# Designing an antibody against DnaJ homolog subfamily B member 9

The target, DnaJ homolog subfamily B member 9: MGKDYYNVLGIQKGATEDEIKKAYRKQALRYHPDKNKSPKAEDKFKEIAEAYDVLSDPKKKDVYDRFGEEGTCSVDQTQHVVIKSDE

The starting antibody Fv: VH: EVKLVESGGGLVAPGGSLKLSCAASGFKFKYYDMSWVRQTPEKRLEWVAYILFIRNKTYYPDTVKGRFTISRDNAKNTLYLQMSSLKSEDTAIYYCIRSFFEIRYWGQGTTLTVSS VL: DVLMTQTPLSLPVSLGDQASISCRSSQTLQDSDGDNYLEWYLQKPGQSPKLLIYRASTRLSGVPDRFSGSGSGTDFTLKISRVEAEDLGVYYCFQSFTIDWTFGGGTKLEIK

Here is the predicted structure of the unmutated complex.
């Protein structure tokens, strides 16, 4: 199963552009790796950023809403393994 | 502590090229949007380039589009501004900026003078 | 581009005076949730600009409460209730409502 980007942002499908932007801000502030030192913060922040990258672009959002994660083309979505803490 | 140190400014003839650098330290560079803003001799502030941390997506105002290229090297914690086809109106102090929503941290600037 | 018009261009004051700076935008800076994408910066001599106020009225942590921002839509005001010597410099308003960020022309706060 692909990721549910709306769940990643904590909102529902059908959310407006402003609701998506506000949800992104809330989650990004919560999980930014400079502010949140939990072991999972970096991975959650990447997921939040990926969700917003898709949902904030009208073309990507339309493809995602119709076909799910598999239908969108992004570097993050074409990788099967998320590499943690390689910095 | 957060540090942004710009370098590479100088005197360039009209039509010339120059590359600015901004060395970043004290924060996780790859997770921030970055930008360049310039201040003219008349003290006007003008945005000139923006790069998102996600996918390195870039944006430019029409005044510099096609002449300026913002880029970043996350391994070196360095932001760049490649400038070409320089004009006298490009004379300014160039500031490197780290952005996280409305919270913007400005470097100290580097001066470009475009003059015959 | 969004035009940002600041008045006055120069504001001479005595220490302890109230100062008021106006910023007008050529289009609304308010989103559908009522948030205004307007910021105020202070540039002291020889320094880069520093953020004071964001979202029109929210002070950045560490900014004294004598600074207050107000307004919405296209009309915004920065007030300094009692000017101190450290407040002198050039104030800029700034909009981030559009991707093409724009600044006001600046207001120089200086001693009479």
């Amino acid at each position: 199963m692909g990721k549910d980007y709306y769940n990643v942002l904590g909102i529902q499908k059908g959310a407006t552009e402003d609701e998506i932007k506000k949800a992104y801000r809330k989650q990004a502030l919560r999980y930014h790796p400079d502010k949140n030192k939990s072991p999972k913060a970096e991975d959650k922040f990447k997921e939040i950023a990926e969700a917003y990258d898709v949902l904030s672009d009208p073309k990507k959002k339309d493809v995602y809403d119709r076909f799910g994660e598999e239908g969108t083309c992004s570097v993050d979505q074409t990788q099967h393994v998320v590499i943690k803490s390689d910095e | 502590e957060v540090k942004l140190v710009e370098s590479g400014g100088g005197l360039v003839a009209p039509g010339g090229s120059l590359k600015l650098s901004c060395a970043a330290s004290g924060f996780k560079f790859k997770y921030y949007d970055m930008s360049w803003v310039r201040q003219t001799p008349e003290k006007r502030l003008e945005w000139v380039a923006y790069i998102l941390f996600i996918r390195n997506k870039t944006y430019y105002p029409d005044t510099v589009k096609g002449r300026f290229t913002i880029s970043r090297d996350n391994a070196k914690n360095t932001l760049y501004l490649q400038m070409s086809s320089l004009k006298s109106e490009d004379t300014a102090i160039y500031y490197c900026i780290r952005s996280f929503f409305e919270i913007r941290y400005w470097g100290q600037g580097t001066t470009l003078t475009v003059s015959s | 581009d969004v035009l940002m018009t600041q008045t006055p261009l120069s504001l001479p004051v005595s220490l302890g005076d109230q100062a008021s700076i106006s910023c007008r935008s050529s289009q609304t800076l308010q989103d559908s949730d009522g948030d205004n994408y307007l910021e105020w910066y202070l540039q002291k001599p020889g320094q880069s600009p520093k953020l004071l106020i964001y979202r029109a009225s929210t002070r950045l942590s560490g900014v004294p409460d004598r600074f207050s921002g107000s307004g919405s839509g296209t009309d915004f005001t920065l007030k300094i209730s009692r000017v101190e010597a450290e407040d002198l410099g050039v104030y800029y308003c700034f909009q981030s409502f559009t991707i093409d960020w724009t600044f006001g022309g600046g207001t120089k706060l200086e001693i009479k």

The site spans several target helices and the H32-P33-D34 loop. Heavy-chain aromatics rest against that loop and the helical residues A28, L29, F45 and A49, while light-chain aspartates face K22. Numbering is sequential along each chain, and residues without a chain label are the target's.

All structures and binding outcomes here are predicted, not measured. Each design is compared with the template, the best design so far.

## Around F45 and the neighbouring helices

Which binds more strongly, the starting antibody or a design with heavy-chain Y31F and light-chain Q30E? The new design is predicted to be stronger and becomes the template. Heavy-chain F31 gives up tyrosine's hydrogen bond to E42 but keeps its backbone bond to H32 and its seat among P33, E42, F45 and K46. A plain ring may suit these largely nonpolar surfaces. Light-chain position 30 has no lasting contact either way. The pose also shifts, pairing heavy-chain K28 with E42, so neither swap earns sole credit.

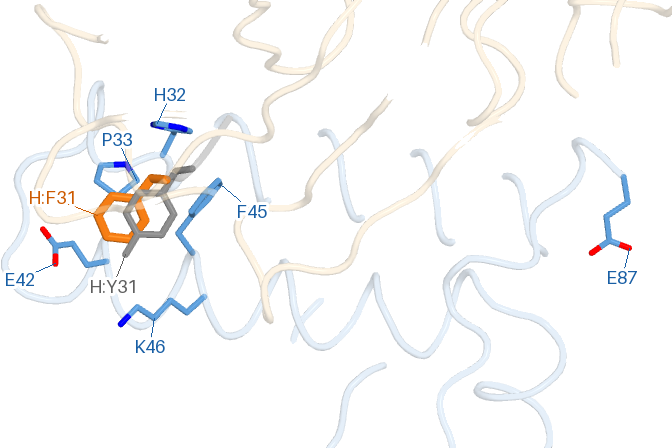
Heavy-chain Y31F near H32, P33, E42, F45 and K46, with the old side chain gray, the new one orange and target residues blue. The close-ups each come from a single predicted structure, whose polar contacts are dashed; the text follows the consensus of the predictions, so the two can differ.

Would binding be better or worse after heavy-chain I54K and Y59W? Far worse, the prediction says, with no dependable placement of the antibody. Heavy-chain I54 lay against A49 and E50, while heavy-chain Y59 only grazed V81. Lysine might seem attractive beside acidic E50, but it may sacrifice a close nonpolar fit. The bulky tryptophan could also be responsible.

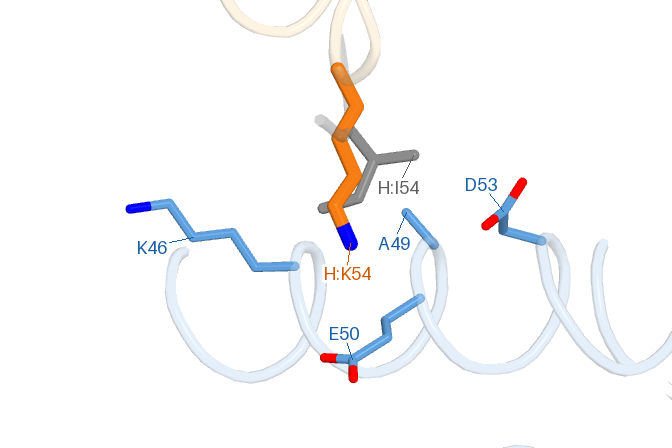
Heavy-chain I54K beside K46, A49, E50 and D53.

Do heavy-chain F31Y and light-chain D35A make the binder stickier? No, it is predicted to be less sticky. The tyrosine recovers its hydrogen bond to E42, but alanine cannot keep the light-chain salt bridge to K22. As the pose shifts, heavy-chain K57 loses its bridge to D53, and heavy-chain K30 replaces K28 as E42's partner. The restored hydrogen bond apparently does not offset the other changes.

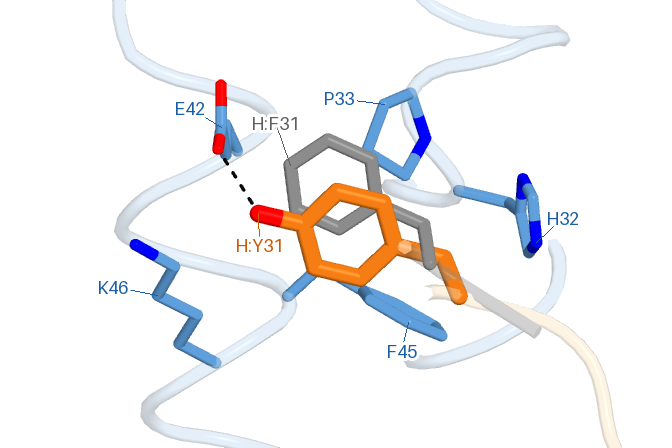
Heavy-chain F31Y among H32, P33, E42, F45 and K46.

What's the verdict on heavy-chain F31Q and F53Y? Strongly unfavourable, with much weaker predicted binding and no reliable docking. Both original rings touched F45, and heavy-chain F53 also covered A49. Making both more polar plausibly spoils a shared hydrophobic patch.

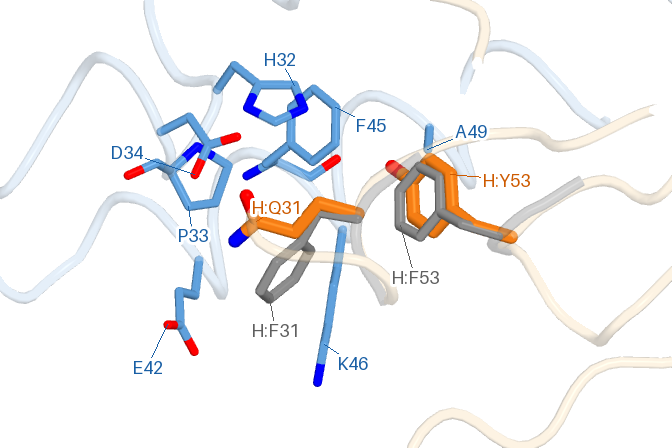
Heavy-chain F31Q and F53Y near P33, F45 and A49, overlaid on the template's pose.

How does a design with heavy-chain K57D and F101H rank against the template? The template is expected to bind far more strongly, and the design finds no convincing orientation. Heavy-chain K57 formed a salt bridge with D53, which aspartate would tend to repel. Heavy-chain F101 covered Y24, R25, A28 and L29, a surface that may suit polar histidine poorly.

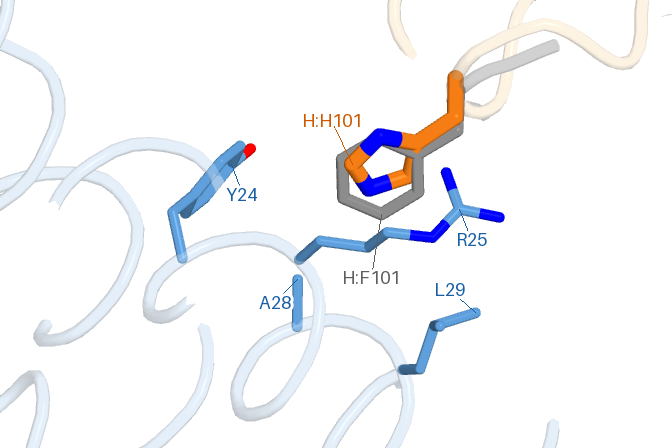
Heavy-chain F101H near Y24, R25, A28 and L29, overlaid on the template's pose.

## The H32-P33-D34 loop

Would heavy-chain Y32L and light-chain I99Q help or hurt? They hurt predicted binding badly, and the antibody sits differently. Heavy-chain Y32 leaned on the target's H32 and D34 and hydrogen-bonded to D34. Leucine has neither the ring nor the hydroxyl and holds no contact. Light-chain I99 merely brushed K84, a touch glutamine loses, so the tyrosine seems the likelier cause.

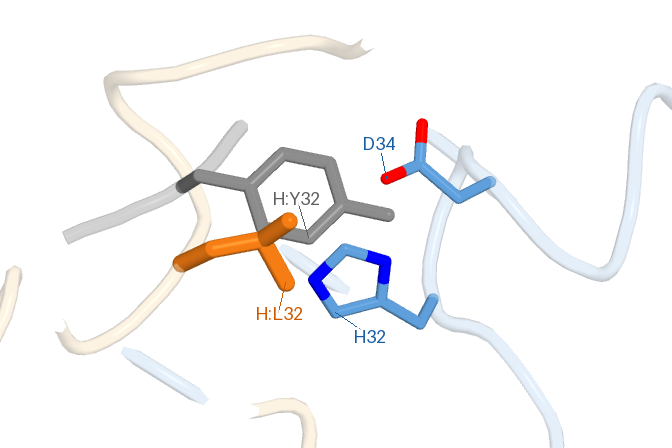
Heavy-chain Y32L beside the target's H32 and D34.

Is the antibody stickier with heavy-chain K28S and Y59K? Yes, it is modelled as stickier, and both swaps enter the template. Heavy-chain K28 bridged to E42 but also sat near positively charged K37. Serine removes that like-charge pairing, keeps the backbone bond to D34 and adds a side-chain hydrogen bond to it. In the shifted pose, heavy-chain K30 takes over the E42 bridge. Heavy-chain position 59 loses its faint touch on V81, making serine the easier explanation, though an unproven one.

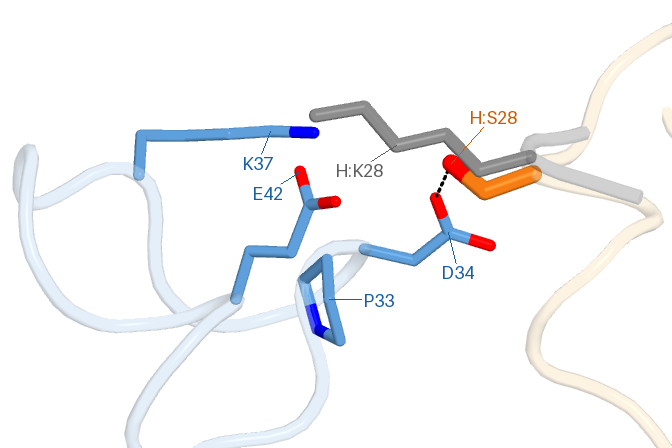
Heavy-chain K28S near P33, D34, K37 and E42.

## The R25 helix and the target's tail

What should we make of heavy-chain F101L with light-chain D35L? The pair is favourable: predicted binding improves, and this becomes the template. Heavy-chain L101 touches only L29, a smaller footprint than phenylalanine's. Light-chain position 35 trades its K22 salt bridge for contact with R25, whose long stem can accommodate a nonpolar neighbour. The pose shifts, and light-chain Y37 gains a hydrogen bond to R25, while the light-chain S32 bonds to D18 and the heavy-chain K30 bridge disappear. A better fit around R25 may outweigh those losses.

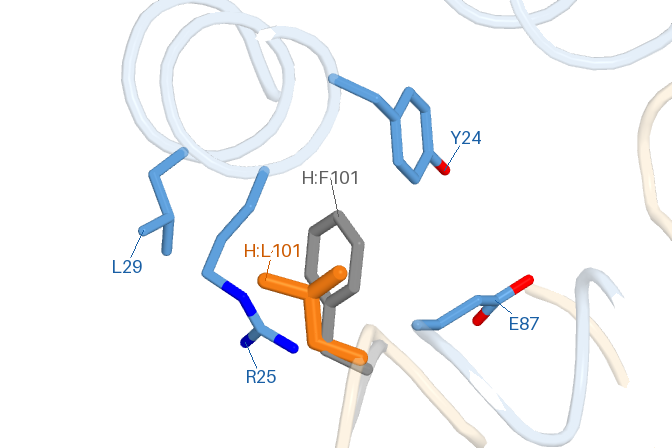
Heavy-chain F101L near Y24, R25 and L29, with the old binder overlaid on the new pose.

Which is stronger, the template or a design with light-chain I99T and W101R? Neither: they are predicted to be about equivalent, so the template stays. The old residues only skimmed V81 and S85, and their replacements hold no contact. These tail contacts appear dispensable, and even losing the bond from light-chain Y37 to R25 is tolerated here.

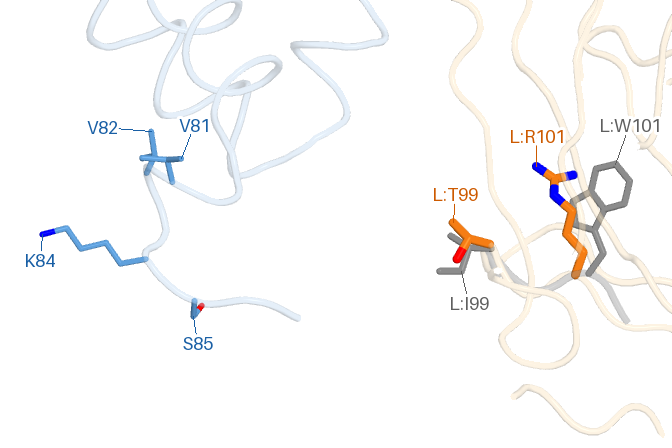
Light-chain I99T and W101R near V81, V82, K84 and S85.

## Across the helical face and its charged borders

Would the antibody bind better or worse with heavy-chain F31Y and I54N? Much worse, according to the prediction. This time the tyrosine touches only F45 and K46, losing the backbone bond to H32 and the contact with P33. Asparagine leaves A49 and E50 and just reaches D53. Adding polarity at both positions seems to unseat the heavy chain from this face.

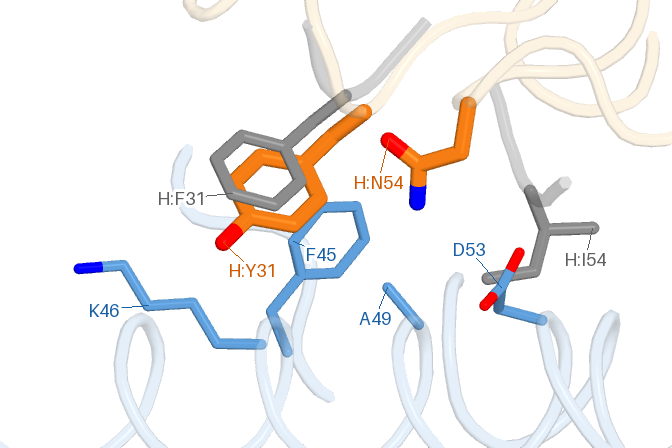
Heavy-chain F31Y and I54N near F45, K46, A49 and D53, with the old binder overlaid on the new pose.

Do heavy-chain F31L and light-chain L35P add stickiness? No, the design is expected to be far less sticky. Heavy-chain L31 still touches P33, E42 and F45 and reaches K46, but lacks the backbone bond to H32. Proline, which constrains a loop's backbone, gives up the contact with R25, and light-chain Y37 loses its bond there too. Nonpolar character alone is apparently not enough.

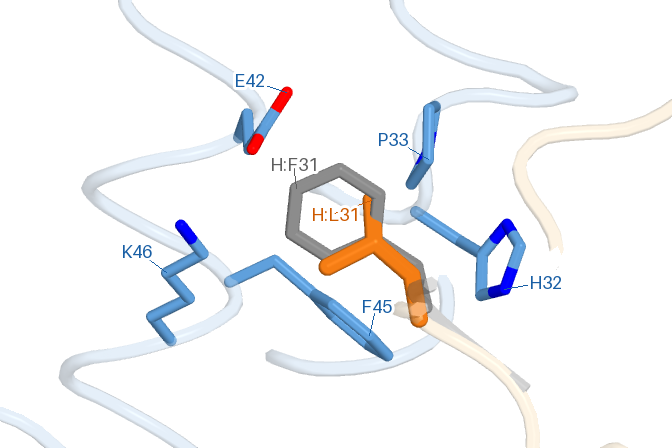
Heavy-chain F31L among H32, P33, E42, F45 and K46.

What's the verdict on light-chain Y37D and R55Q? Unfavourable, with weaker predicted binding. The chemistry looks appealing: aspartate exchanges the hydrogen bond to R25 for a salt bridge with K21, and glutamine removes a positive charge near R25. However, the shifted pose puts light-chain D33 near the like-charged D18. That repulsion, or a looser hold on R25, may outweigh the gains.

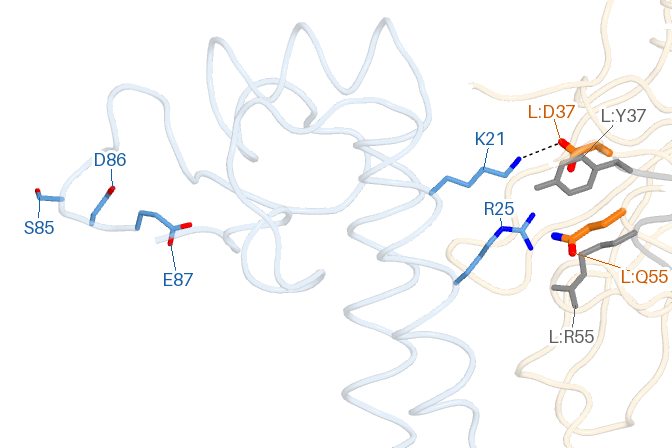
Light-chain Y37D and R55Q near K21, R25 and E87.

Where does a design with heavy-chain F31Q and R55Y rank? Far below the template in predicted binding. Glutamine keeps the backbone bond to H32 and hydrogen-bonds to E42, but no longer touches F45. Tyrosine abandons the D53 salt bridge and rests against I83. The new contacts seem poor substitutes for those with F45 and D53.

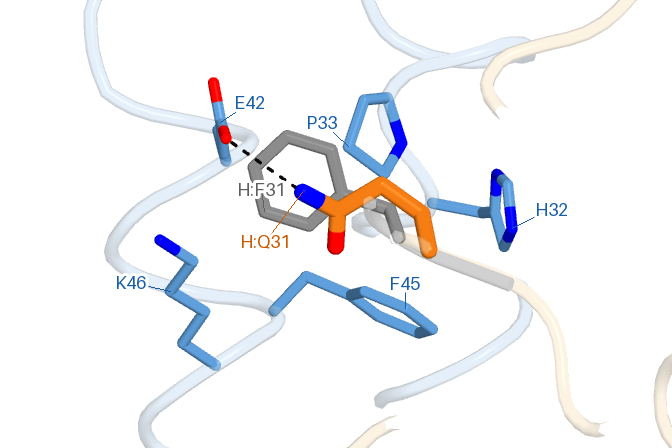
Heavy-chain F31Q among H32, P33, E42, F45 and K46.

Is binding better or worse after heavy-chain F31D and F100G? It is computed to be far worse, with no trustworthy arrangement of the complex. Heavy-chain F100 lay across A28, L29, H32 and F45, and glycine has no side chain to fill that space. Aspartate replaces the other ring with a negative charge near E42. Either could be damaging.

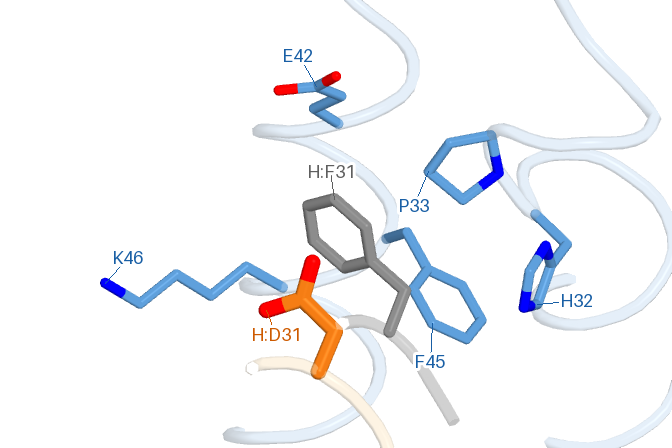
Heavy-chain F31D near H32, P33, E42, F45 and K46, overlaid on the template's pose.

Do heavy-chain F31W and Y32H make a stickier antibody? No, a less sticky one is predicted. Tryptophan retains phenylalanine's contacts and adds K46. Histidine still touches the target's H32 and hydrogen-bonds to D34, but no longer lies snugly against D34. The contacts change too little to explain the decline clearly, though ring size may matter.

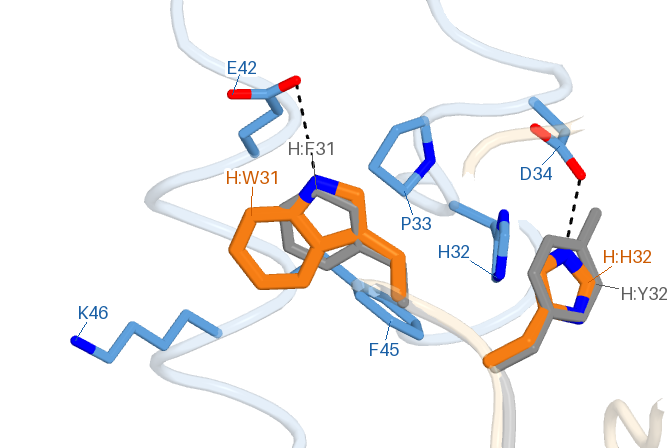
Heavy-chain F31W and Y32H near the target's H32, P33, D34 and F45.

How do heavy-chain R55N and T58Q fare? They are neutral, leaving predicted binding about unchanged and the template in place. Asparagine turns the salt bridge with D53 into a hydrogen bond, while heavy-chain position 58 stays out of contact. This suggests that a neutral polar partner for D53 can suffice at heavy-chain position 55.

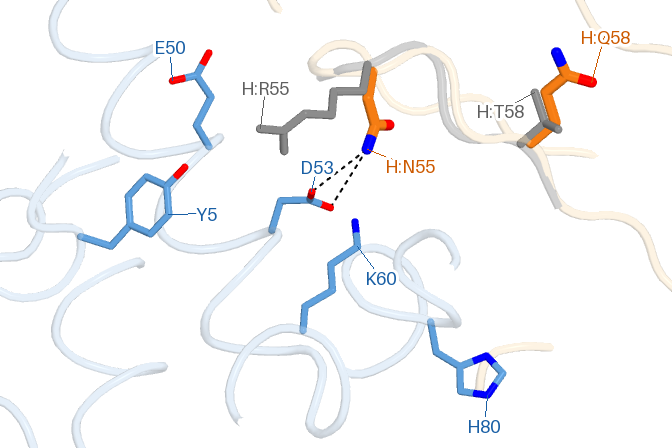
Heavy-chain R55N and T58Q near E50, D53, K60 and H80.

## The whole interface

The best design carries heavy-chain K28S, Y31F, Y59K and F101L with light-chain Q30E and D35L. It is predicted to bind far better than the starting antibody, and its interface is modelled with confidence.

Its sequence: VH: EVKLVESGGGLVAPGGSLKLSCAASGFSFKFYDMSWVRQTPEKRLEWVAYILFIRNKTKYPDTVKGRFTISRDNAKNTLYLQMSSLKSEDTAIYYCIRSFLEIRYWGQGTTLTVSS VL: DVLMTQTPLSLPVSLGDQASISCRSSQTLEDSDGLNYLEWYLQKPGQSPKLLIYRASTRLSGVPDRFSGSGSGTDFTLKISRVEAEDLGVYYCFQSFTIDWTFGGGTKLEIK

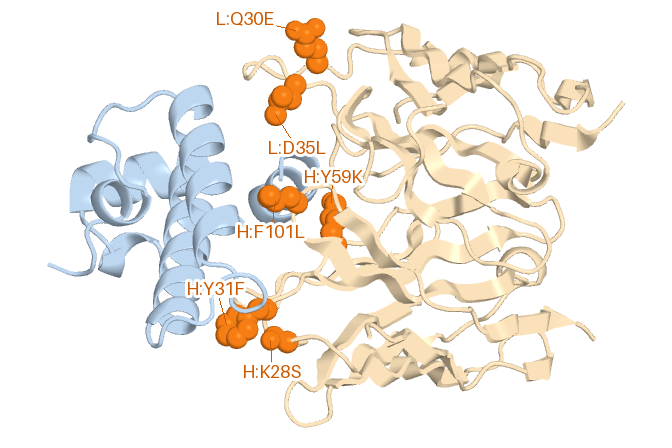
The final complex, with the target pale blue, the binder pale orange and side chains that differ from the start as orange spheres.

Because the swaps came in pairs, preferences at single positions remain inferences. The predictions favor a nonpolar centre: heavy-chain F31, F53 and F100 around F45, heavy-chain I54 against A49, and heavy-chain L101 against L29. At heavy-chain position 31, every design that replaces phenylalanine is predicted to be weaker.

Around that centre, they favor well-placed polar partners. Heavy-chain S28 and Y32 hydrogen-bond to D34, and D53 is met by heavy-chain K57 and either arginine or asparagine at heavy-chain position 55. R25 takes a salt bridge from heavy-chain E102, nonpolar contact from light-chain L35 and a hydrogen bond from light-chain Y37. Light-chain positions 99 and 101, near the tail, appear tolerant.

The predictions argue against putting polar groups or glycine in the nonpolar centre, an acid opposite D53, or proline at light-chain position 35. They also caution against trading a close fit for an extra hydrogen bond or salt bridge.